# Editing a nanobody against a DUF3244 domain

Binding along a β-strand poses a double chemical problem: backbone groups need hydrogen-bond partners, while the side chains beside them need the right shape and charge. Here the site was a set of strands mixing polar, charged and hydrophobic residues, on a DUF3244 domain-containing protein from a Flavobacteriaceae bacterium. The binder was a 124-residue nanobody. Structures and outcomes alike were computed, with predictions rather than assays deciding each comparison.

Target sequence: MKKLLLIGFIFFAVISSGFSKSGLTIPVNQTFILGELNAKNYSAEFANVSEFKVLITIQSKTSAQILNELELQPNQKIKLFISKDEIAYFKNDNEQVVKVSLDLNKGVEGMRYIKEK

Starting nanobody: QVQLQESGGGLVQPGGSLRLSCAASGRSSRFYDDGWFRQAPGKGREFVASITSDDGSTDYTDSVKGRFTISRDNAKNTMYLQMNNLKPEDTATYYCARSDFISDIPSESLYRHWGQGTQVTVSS

Co-folded model of the target and the binder:
């Protein structure tokens, strides 16, 4: 099939002096990566605005140690502090697209998608 | 790493009171939830109460509302569960737990750090 739509360009929410709020759409069998190139600590709110769970993993950049894992349930919101030495992964292992709202207290560098399977 | 240590469990008669303590040590995330869970023999572990690190918002399972009160002393990094009007169905091992984030919907799977548990037995 040559018509796979890669839905993955997040608006660059913004190298700005203020808060950054974005809608994230994660295609089937993909993982969104947050903070891969980021050099600053930040706070974040993640809200699952879809009907399916999203697997979130927080991993150390240097040791590759998994620091936290959780399933973000439909309509669930979490607030957390993320270190400059950490990466957040949002994995969609559902058969449907999932959507996550990101509310970040500053711009975060190193956002991209990867295909997991 | 966060370490959690419960204390204050024991044997009490129906209608009695106990106060559980959970002392935390080690490094915590800036945002976290503290919670109490309990597990009766042959049952799954169930949510009892939680308190958030940012504004101290609390939540309780329905069966303990009006009888149990969660609180926290930030200076001592210790949380408490005041249990009044205890009933035989409150008999369980009580666990304190801490997450590395604040959630609007409490769930056992969100808590990464756990104490070893303290026994509460309500019996005549």
């Amino acid at each position: 099939m040559k018509k796979l739509l890669l839905i993955g360009f997040i608006f660059f929410a913004v190298i700005s002096s203020g808060f950054s709020k974005s809608g994230l759409t994660i295609p089937v069998n993909q993982t969104f990566i947050l903070g891969e190139l980021n050099a600053k600590n930040y706070s974040a709110e993640f809200a699952n605005v879809s009907e399916f769970k999203v697997l979130i993993t927080i991993q150390s950049k240097t040791s590759a140690q998994i620091l936290n894992e959780l399933e973000l349930q439909p309509n669930q919101k979490i607030k957390l502090f993320i270190s400059k030495d950490e990466i957040a992964y949002f994995k969609n292992d559902n058969e449907q697209v999932v959507k996550v709202s990101l509310d970040l207290n500053k711009g975060v560098e190193g956002m991209r998608y990867i295909k997991e399977k | 790493q966060v370490q959690l240590q419960e204390s204050g469990g024991g044997l009490v008669q129906p209608g009695g009171s106990l106060r559980l303590s959970c002392a935390a040590s080690g490094r915590s995330s800036r945002f976290y939830d503290d919670g109490w869970f309990r597990q009766a023999p042959g049952k799954g572990r169930e949510f009892v109460a939680s308190i958030t690190s940012d504004d101290g918002s609390t939540d309780y399972t329905d069966s303990v509302k009006g009888r149990f009160t969660i609180s926290r002393d930030n200076a001592k990094n210790t949380m408490y569960l005041q249990m009044n009007n205890l009933k035989p169905e409150d008999t369980a091992t009580y666990y304190c737990a801490r997450s590395d984030f604040i959630s609007d919907i409490p769930s056992e799977s969100l808590y990464r750090h756990w104490g070893q548990g303290t026994q509460v037995t309500v019996s005549s």

Numbering is sequential along each chain, not by an antibody scheme. At the start, the binder's CDR3 paired with the backbone of target K77 and K79, CDR1 lay against target F81, and CDR2 formed a salt bridge with target K79. Each round edited the best design so far and was compared with it.

## Round 1: D104S

Binder D104, in CDR3, lay against target K77 and hydrogen-bonded to its backbone. Basically, D104S pushed predicted binding upward, and it was kept. Serine made the same contacts, while binder I105 lost its backbone hydrogen bond to target Q76. The negative charge seemed dispensable, but the contacts did not explain the gain.

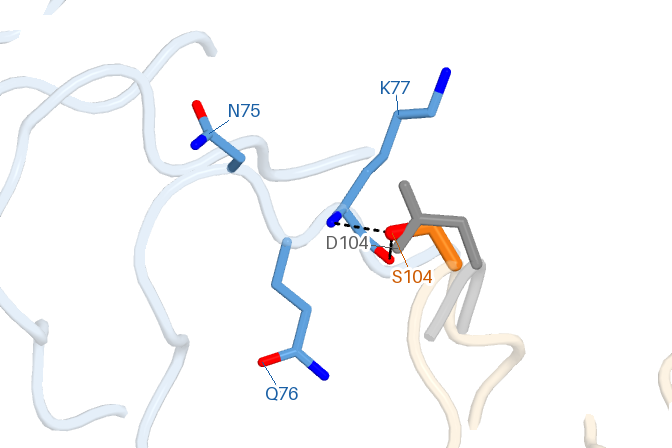
D104S beside target N75, Q76 and K77, with the old side chain gray, the new one orange and target residues blue. Throughout, dashed lines are the polar contacts of just the one model drawn; a bond that most other predictions lack is treated as absent in the text.

## Round 2: S29K + R30N + F31V

In CDR1, S29 grazed target F81, R30 rested on it, and F31 lay against target K79, L80 and F81. With these edits, binding was predicted to be better, and all were carried forward. N30 and V31 preserved the packing. K29 lay along F81, hydrogen-bonded to its backbone and formed a salt bridge with target E86, while binder F101 and R112 gained contacts with target N68. The lysine's reach and charge plausibly helped, though its share was not isolated.

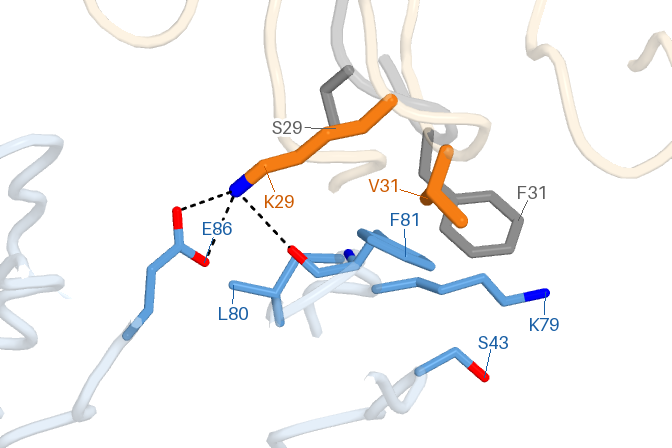
F31V and S29K with target S43, K79, L80, F81 and E86.

## Round 3: F101W + S103L

Binder F101 sat against target N68, L70, I78 and L80, and S103 hydrogen-bonded to target Q76. The computed outcome was a large loss of binding. No reliable complex emerged. Tryptophan may have overfilled the hydrophobic patch, and leucine had no hydroxyl for Q76; either could have been responsible.

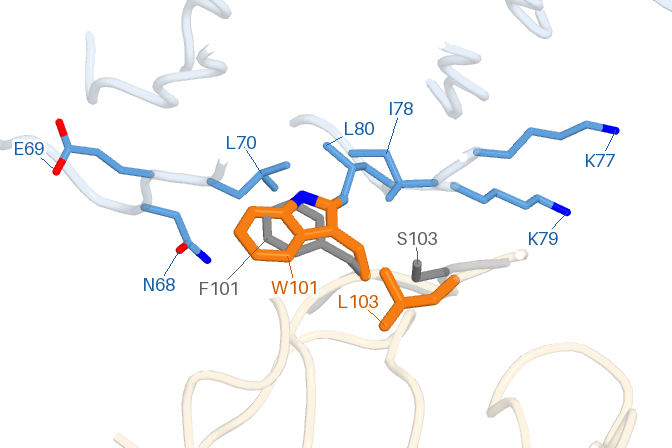
F101W and S103L with target N68, E69, L70 and K77 through L80.

## Round 4: N30R + V31F + S104D

These reversions replaced N30 on target F81, V31 on target K79 through F81, and S104 on target K77. The variant behaved as a compromised binder in the prediction. F31 additionally reached target S43, but K29 lost its packing on F81, and F101 lost its own on N68. Since K29 remained, the lysine alone could not account for the progress so far.

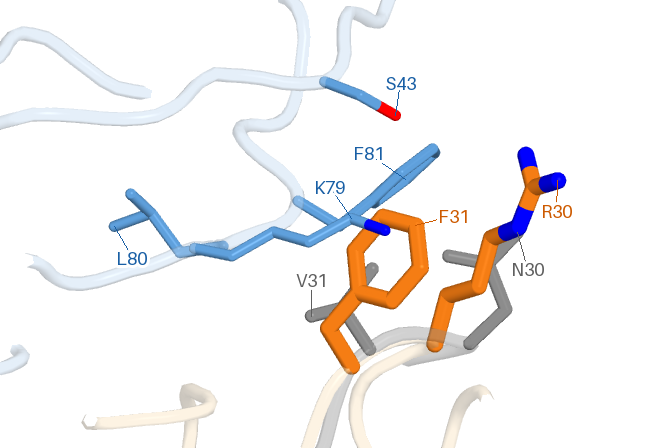
V31F and N30R with target S43, K79, L80 and F81.

## Round 5: K29Y + N30Y + V31Q

All three binder residues touched target F81, with K29 also pairing with target E86 and V31 reaching target K79 and L80. Binding-wise, the variant was predicted to be severely impaired. Its placement was uncertain. Losing the salt bridge and putting an amide against hydrophobic residues were both possible causes.

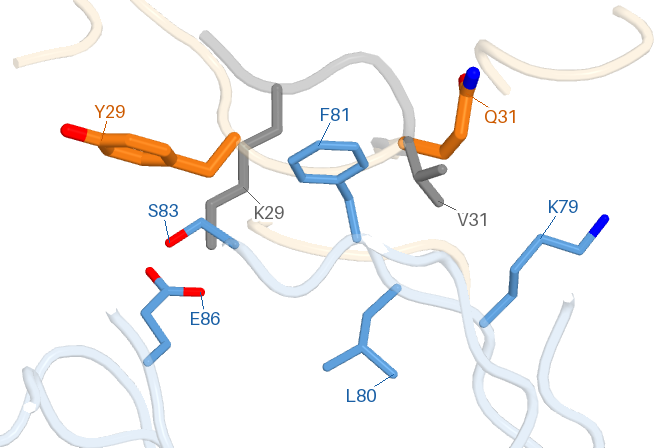
V31Q and K29Y laid onto the earlier design's pose, with target K79, L80, F81, S83 and E86.

## Round 6: R112Y

Binder R112 lay against target N68 and hydrogen-bonded to it and to the backbone of target L67. The edit pushed modelled binding downward. Tyrosine still packed on N68 and found the backbone of target E69, but lost arginine's hydrogen bonds. A flexible side chain with several donors probably suited this polar spot better than a ring.

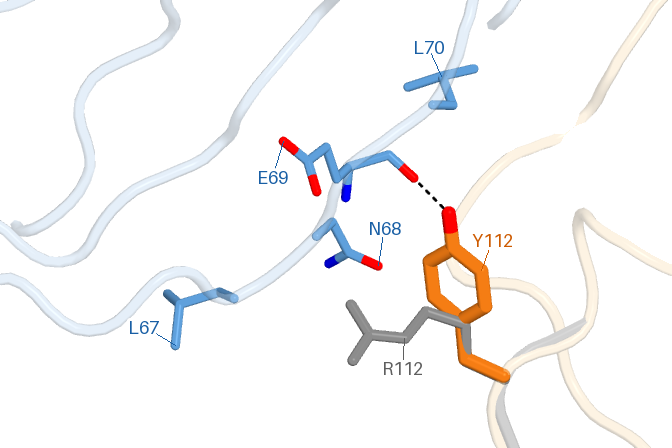
R112Y with target L67, N68, E69 and L70.

## Round 7: K29F + D54E + S104D

Binder K29 engaged target F81 and E86, D54 formed a salt bridge with target K79, and S104 bonded to the backbone of target K77. With these changes, binding was expected to be much poorer. E54 kept the salt bridge and added packing on K79, and D104 kept serine's contacts. F29 still touched F81 but made no polar bonds. That may have compounded the return to aspartate, which had been less favorable in round 1.

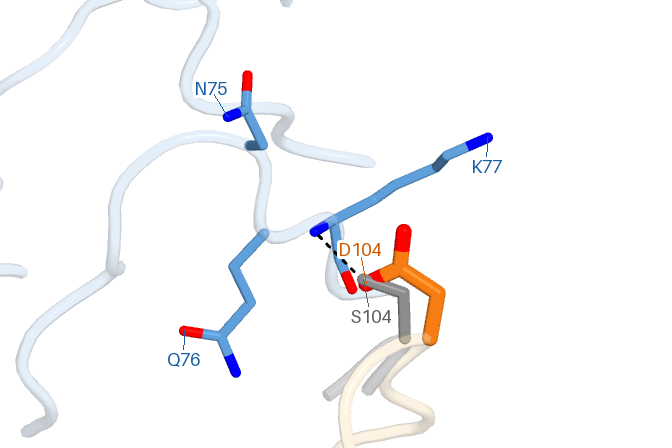
S104D with target N75, Q76 and K77.

## Round 8: F101Y + I102G + S104Y

Binder F101 covered the patch around target L70, while I102 and S104 paired with the backbone of target K79 and K77. The predicted outcome was a steep loss of binding. The model found no convincing arrangement. Glycine may have loosened the paired segment, or either tyrosine may have fitted poorly.

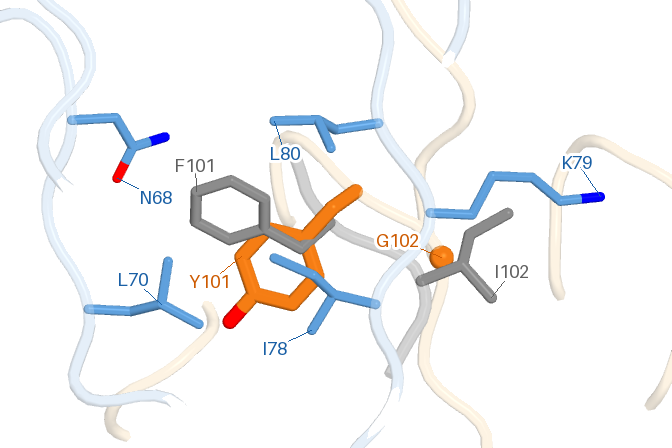
F101Y and I102G laid onto the earlier design's pose, with target N68, L70, I78, K79 and L80.

## Round 9: S103Y

Binder S103 hydrogen-bonded to target Q76. In the model, S103Y behaved as a badly compromised binder. The ring packed against target Q76 and I78, but the hydrogen bond disappeared, as did that between binder D100 and target N68. This position seemed to need a small polar side chain, which would also fit round 3.

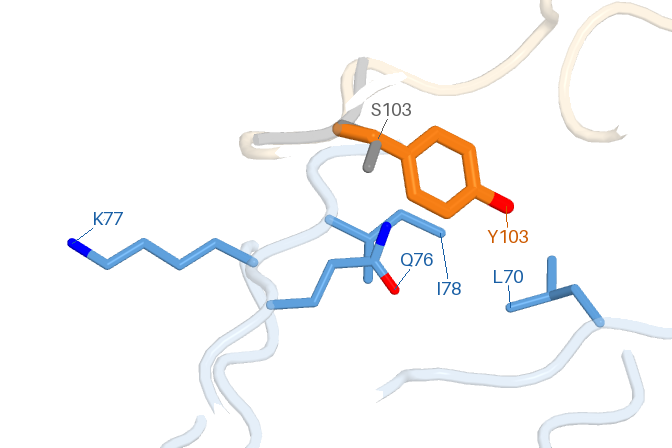
S103Y with target L70, Q76, K77 and I78.

## Round 10: D100N + S104L + R112P

Binder D100 and R112 both hydrogen-bonded to target N68, and S104 lay along target K77. Predicted binding was heavily impaired. No trustworthy pose resulted. Proline removed arginine's donors and could have distorted the backbone, but the other edits may have contributed.

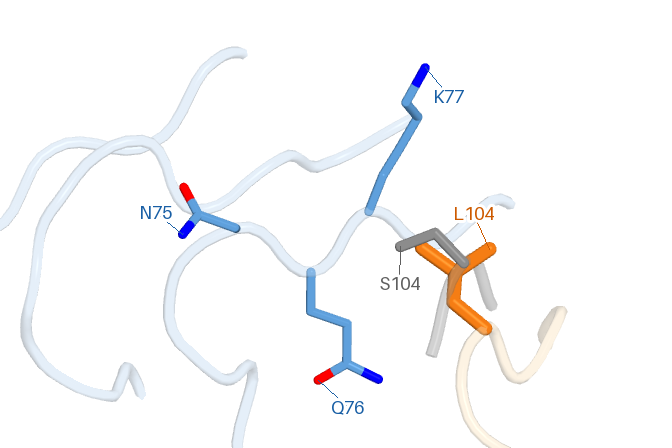
S104L laid onto the earlier design's pose, with target N75, Q76 and K77.

## Round 11: K29R + F101L + I102M

Binder K29 contacted target F81 and E86, F101 filled the hydrophobic patch, and I102 paired with the backbone of target K79. These edits drove computed binding sharply downward. The complex was not confidently placed. Charge and hydrophobicity were conserved, so shape probably mattered, perhaps the flat ring at 101 or the strand-favoring branch at 102.

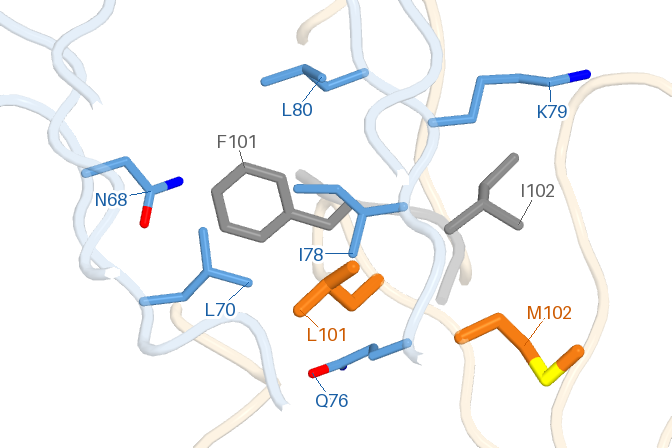
F101L and I102M laid onto the earlier design's pose, with target N68, L70, Q76, I78, K79 and L80.

## Round 12: N30I

Binder N30 rested on target F81. With N30I, binding was predicted to be comparable, and asparagine stayed. Isoleucine made the same contact, suggesting that extra hydrophobicity bought little here.

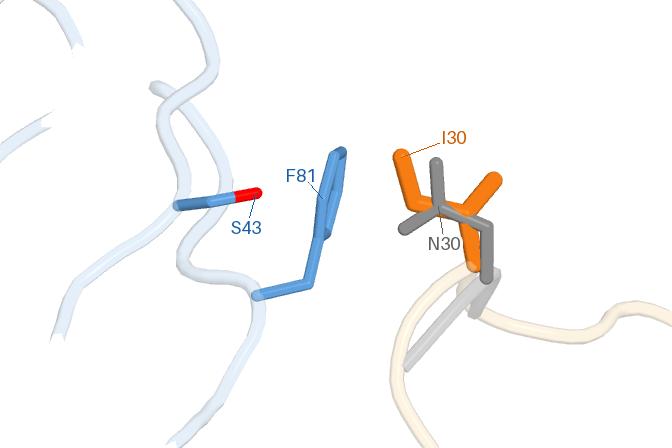
N30I with target S43 and F81.

## Round 13: R27N + I105P

Binder R27 had no persistent target contact, and I105 lay against target Q76. The modelled outcome was a gain in binding, and both edits were kept. N27 made no lasting contact either, and P105 only brushed target N75 and Q76. Binder R112 gained a hydrogen bond to the backbone of target E69, while S104 retained only its backbone pairing with target K77. Proline may have stiffened CDR3 usefully, but the contacts did not settle the cause.

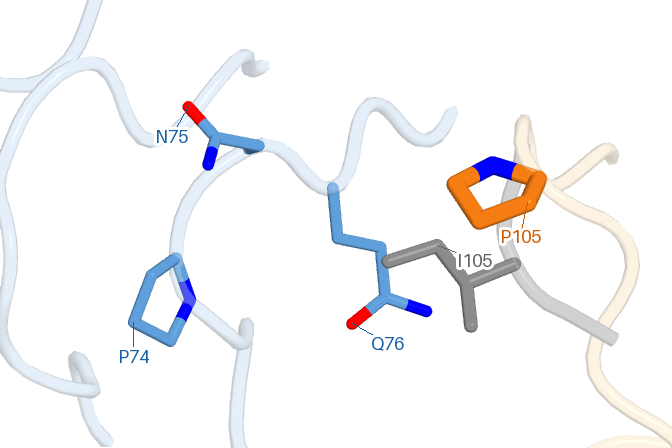
I105P with target P74, N75 and Q76.

## Round 14: D54Y + S107T + R112I

Binder D54 paired with target K79, S107 skimmed target Q76, and R112 bonded to target N68 and E69. The variant was predicted to behave as a far weaker binder. It had no dependable pose. Removing a salt bridge together with arginine's hydrogen bonds was probably too costly.

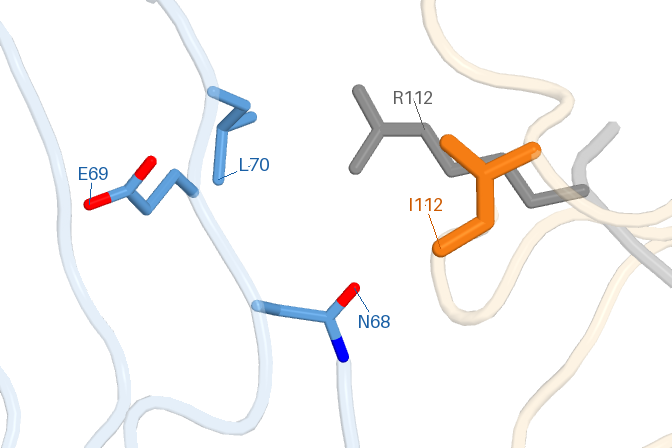
R112I with target N68, E69 and L70.

## Round 15: N30L + D100S + I102F

Binder N30 touched target F81, D100 bonded to target N68, and I102 paired with target K79. Binding-wise, the model showed a greatly impaired variant. Its position on the target was unresolved. Since position 30 had tolerated isoleucine, the CDR3 edits were the likelier causes.

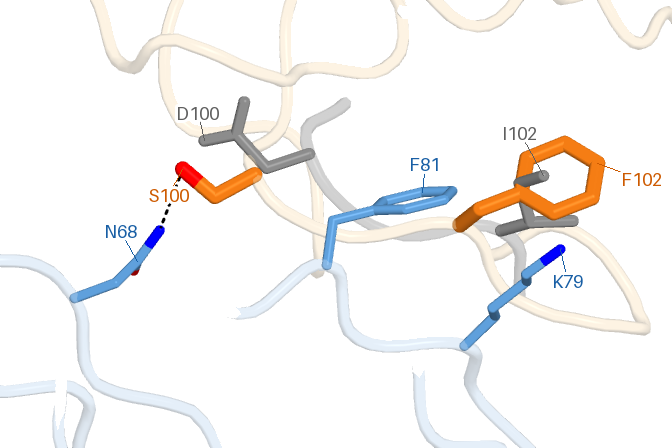
I102F and D100S with target N68, K79 and F81.

## Round 16: S107I

Binder S107 made only glancing contact with target Q76. The edit pushed predicted binding far downward. Isoleucine packed against Q76, and binder S103 lost its hydrogen bond to that residue. The added bulk probably disturbed the same interaction that was lost in round 9.

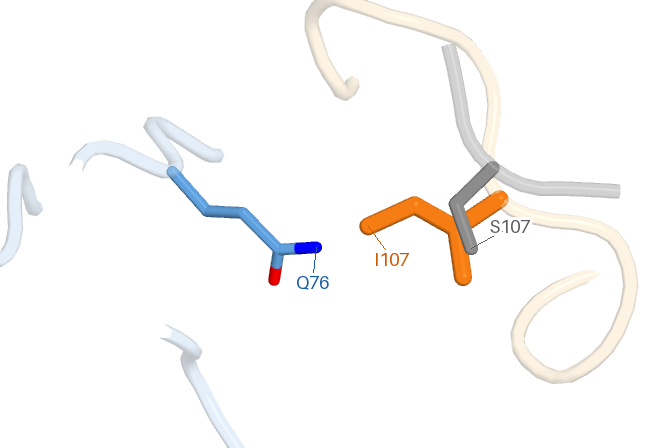
S107I with target Q76.

## Round 17: V31L + S103Y

Binder V31 lay against target K79, L80 and F81, and S103 bonded to target Q76. With this pair, binding was expected to be much poorer. No credible complex was obtained. S103Y alone had already been very damaging, so this said little about leucine at 31.

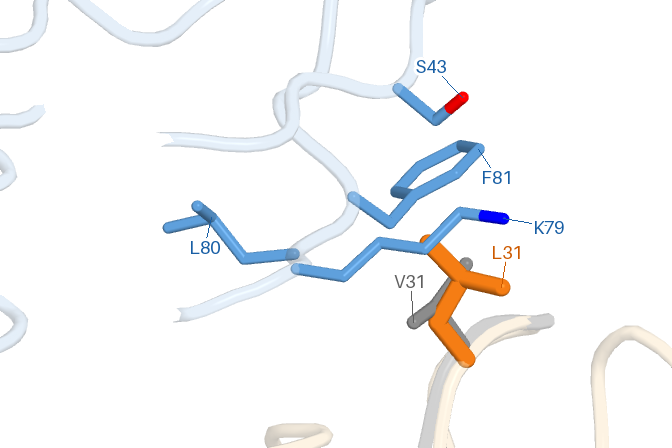
V31L with target S43, K79, L80 and F81.

## The resulting design

The best design came from round 13 and carried R27N + S29K + R30N + F31V + D104S + I105P. It was predicted to bind far better than the start, with a confidently modelled interface.

Final nanobody: QVQLQESGGGLVQPGGSLRLSCAASGNSKNVYDDGWFRQAPGKGREFVASITSDDGSTDYTDSVKGRFTISRDNAKNTMYLQMNNLKPEDTATYYCARSDFISSPPSESLYRHWGQGTQVTVSS

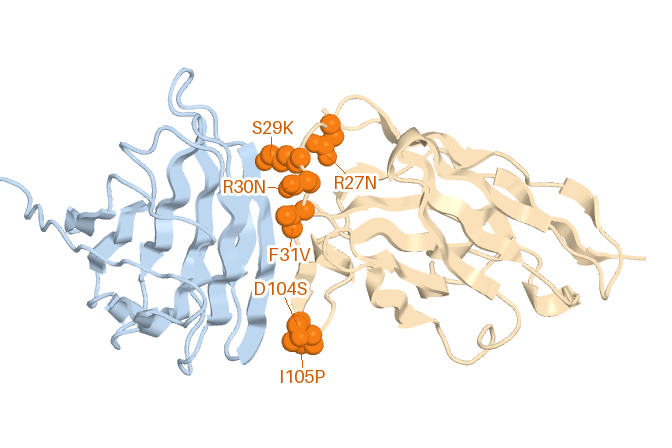
The whole final complex, with the target pale blue, the binder pale orange and side chains that differ from the start as orange spheres.

## What this target wants from a binder

The predictions favored a CDR3 that paired through I102 and S104 with the backbone of target K79 and K77. Beside it, binder F101 covered target L70, I78 and L80, supported by L110 on L70. Every replacement of F101 or I102 fared badly, although always alongside other edits.

Around that core, the predictions favored specific polar partners: binder K29 for target E86, an acid at 54 for target K79, D100 and R112 for target N68, and S103 for target Q76. Serine was preferred to aspartate at 104. Valine at 31 served against target K79 through F81, and position 30 accepted asparagine or isoleucine. Proline at 105 and asparagine at 27 helped when introduced together.

The clearest things to avoid were bulk at binder positions 103 and 107, near target Q76, and a ring in place of R112. In each case, trading hydrogen bonds for packing lowered predicted binding.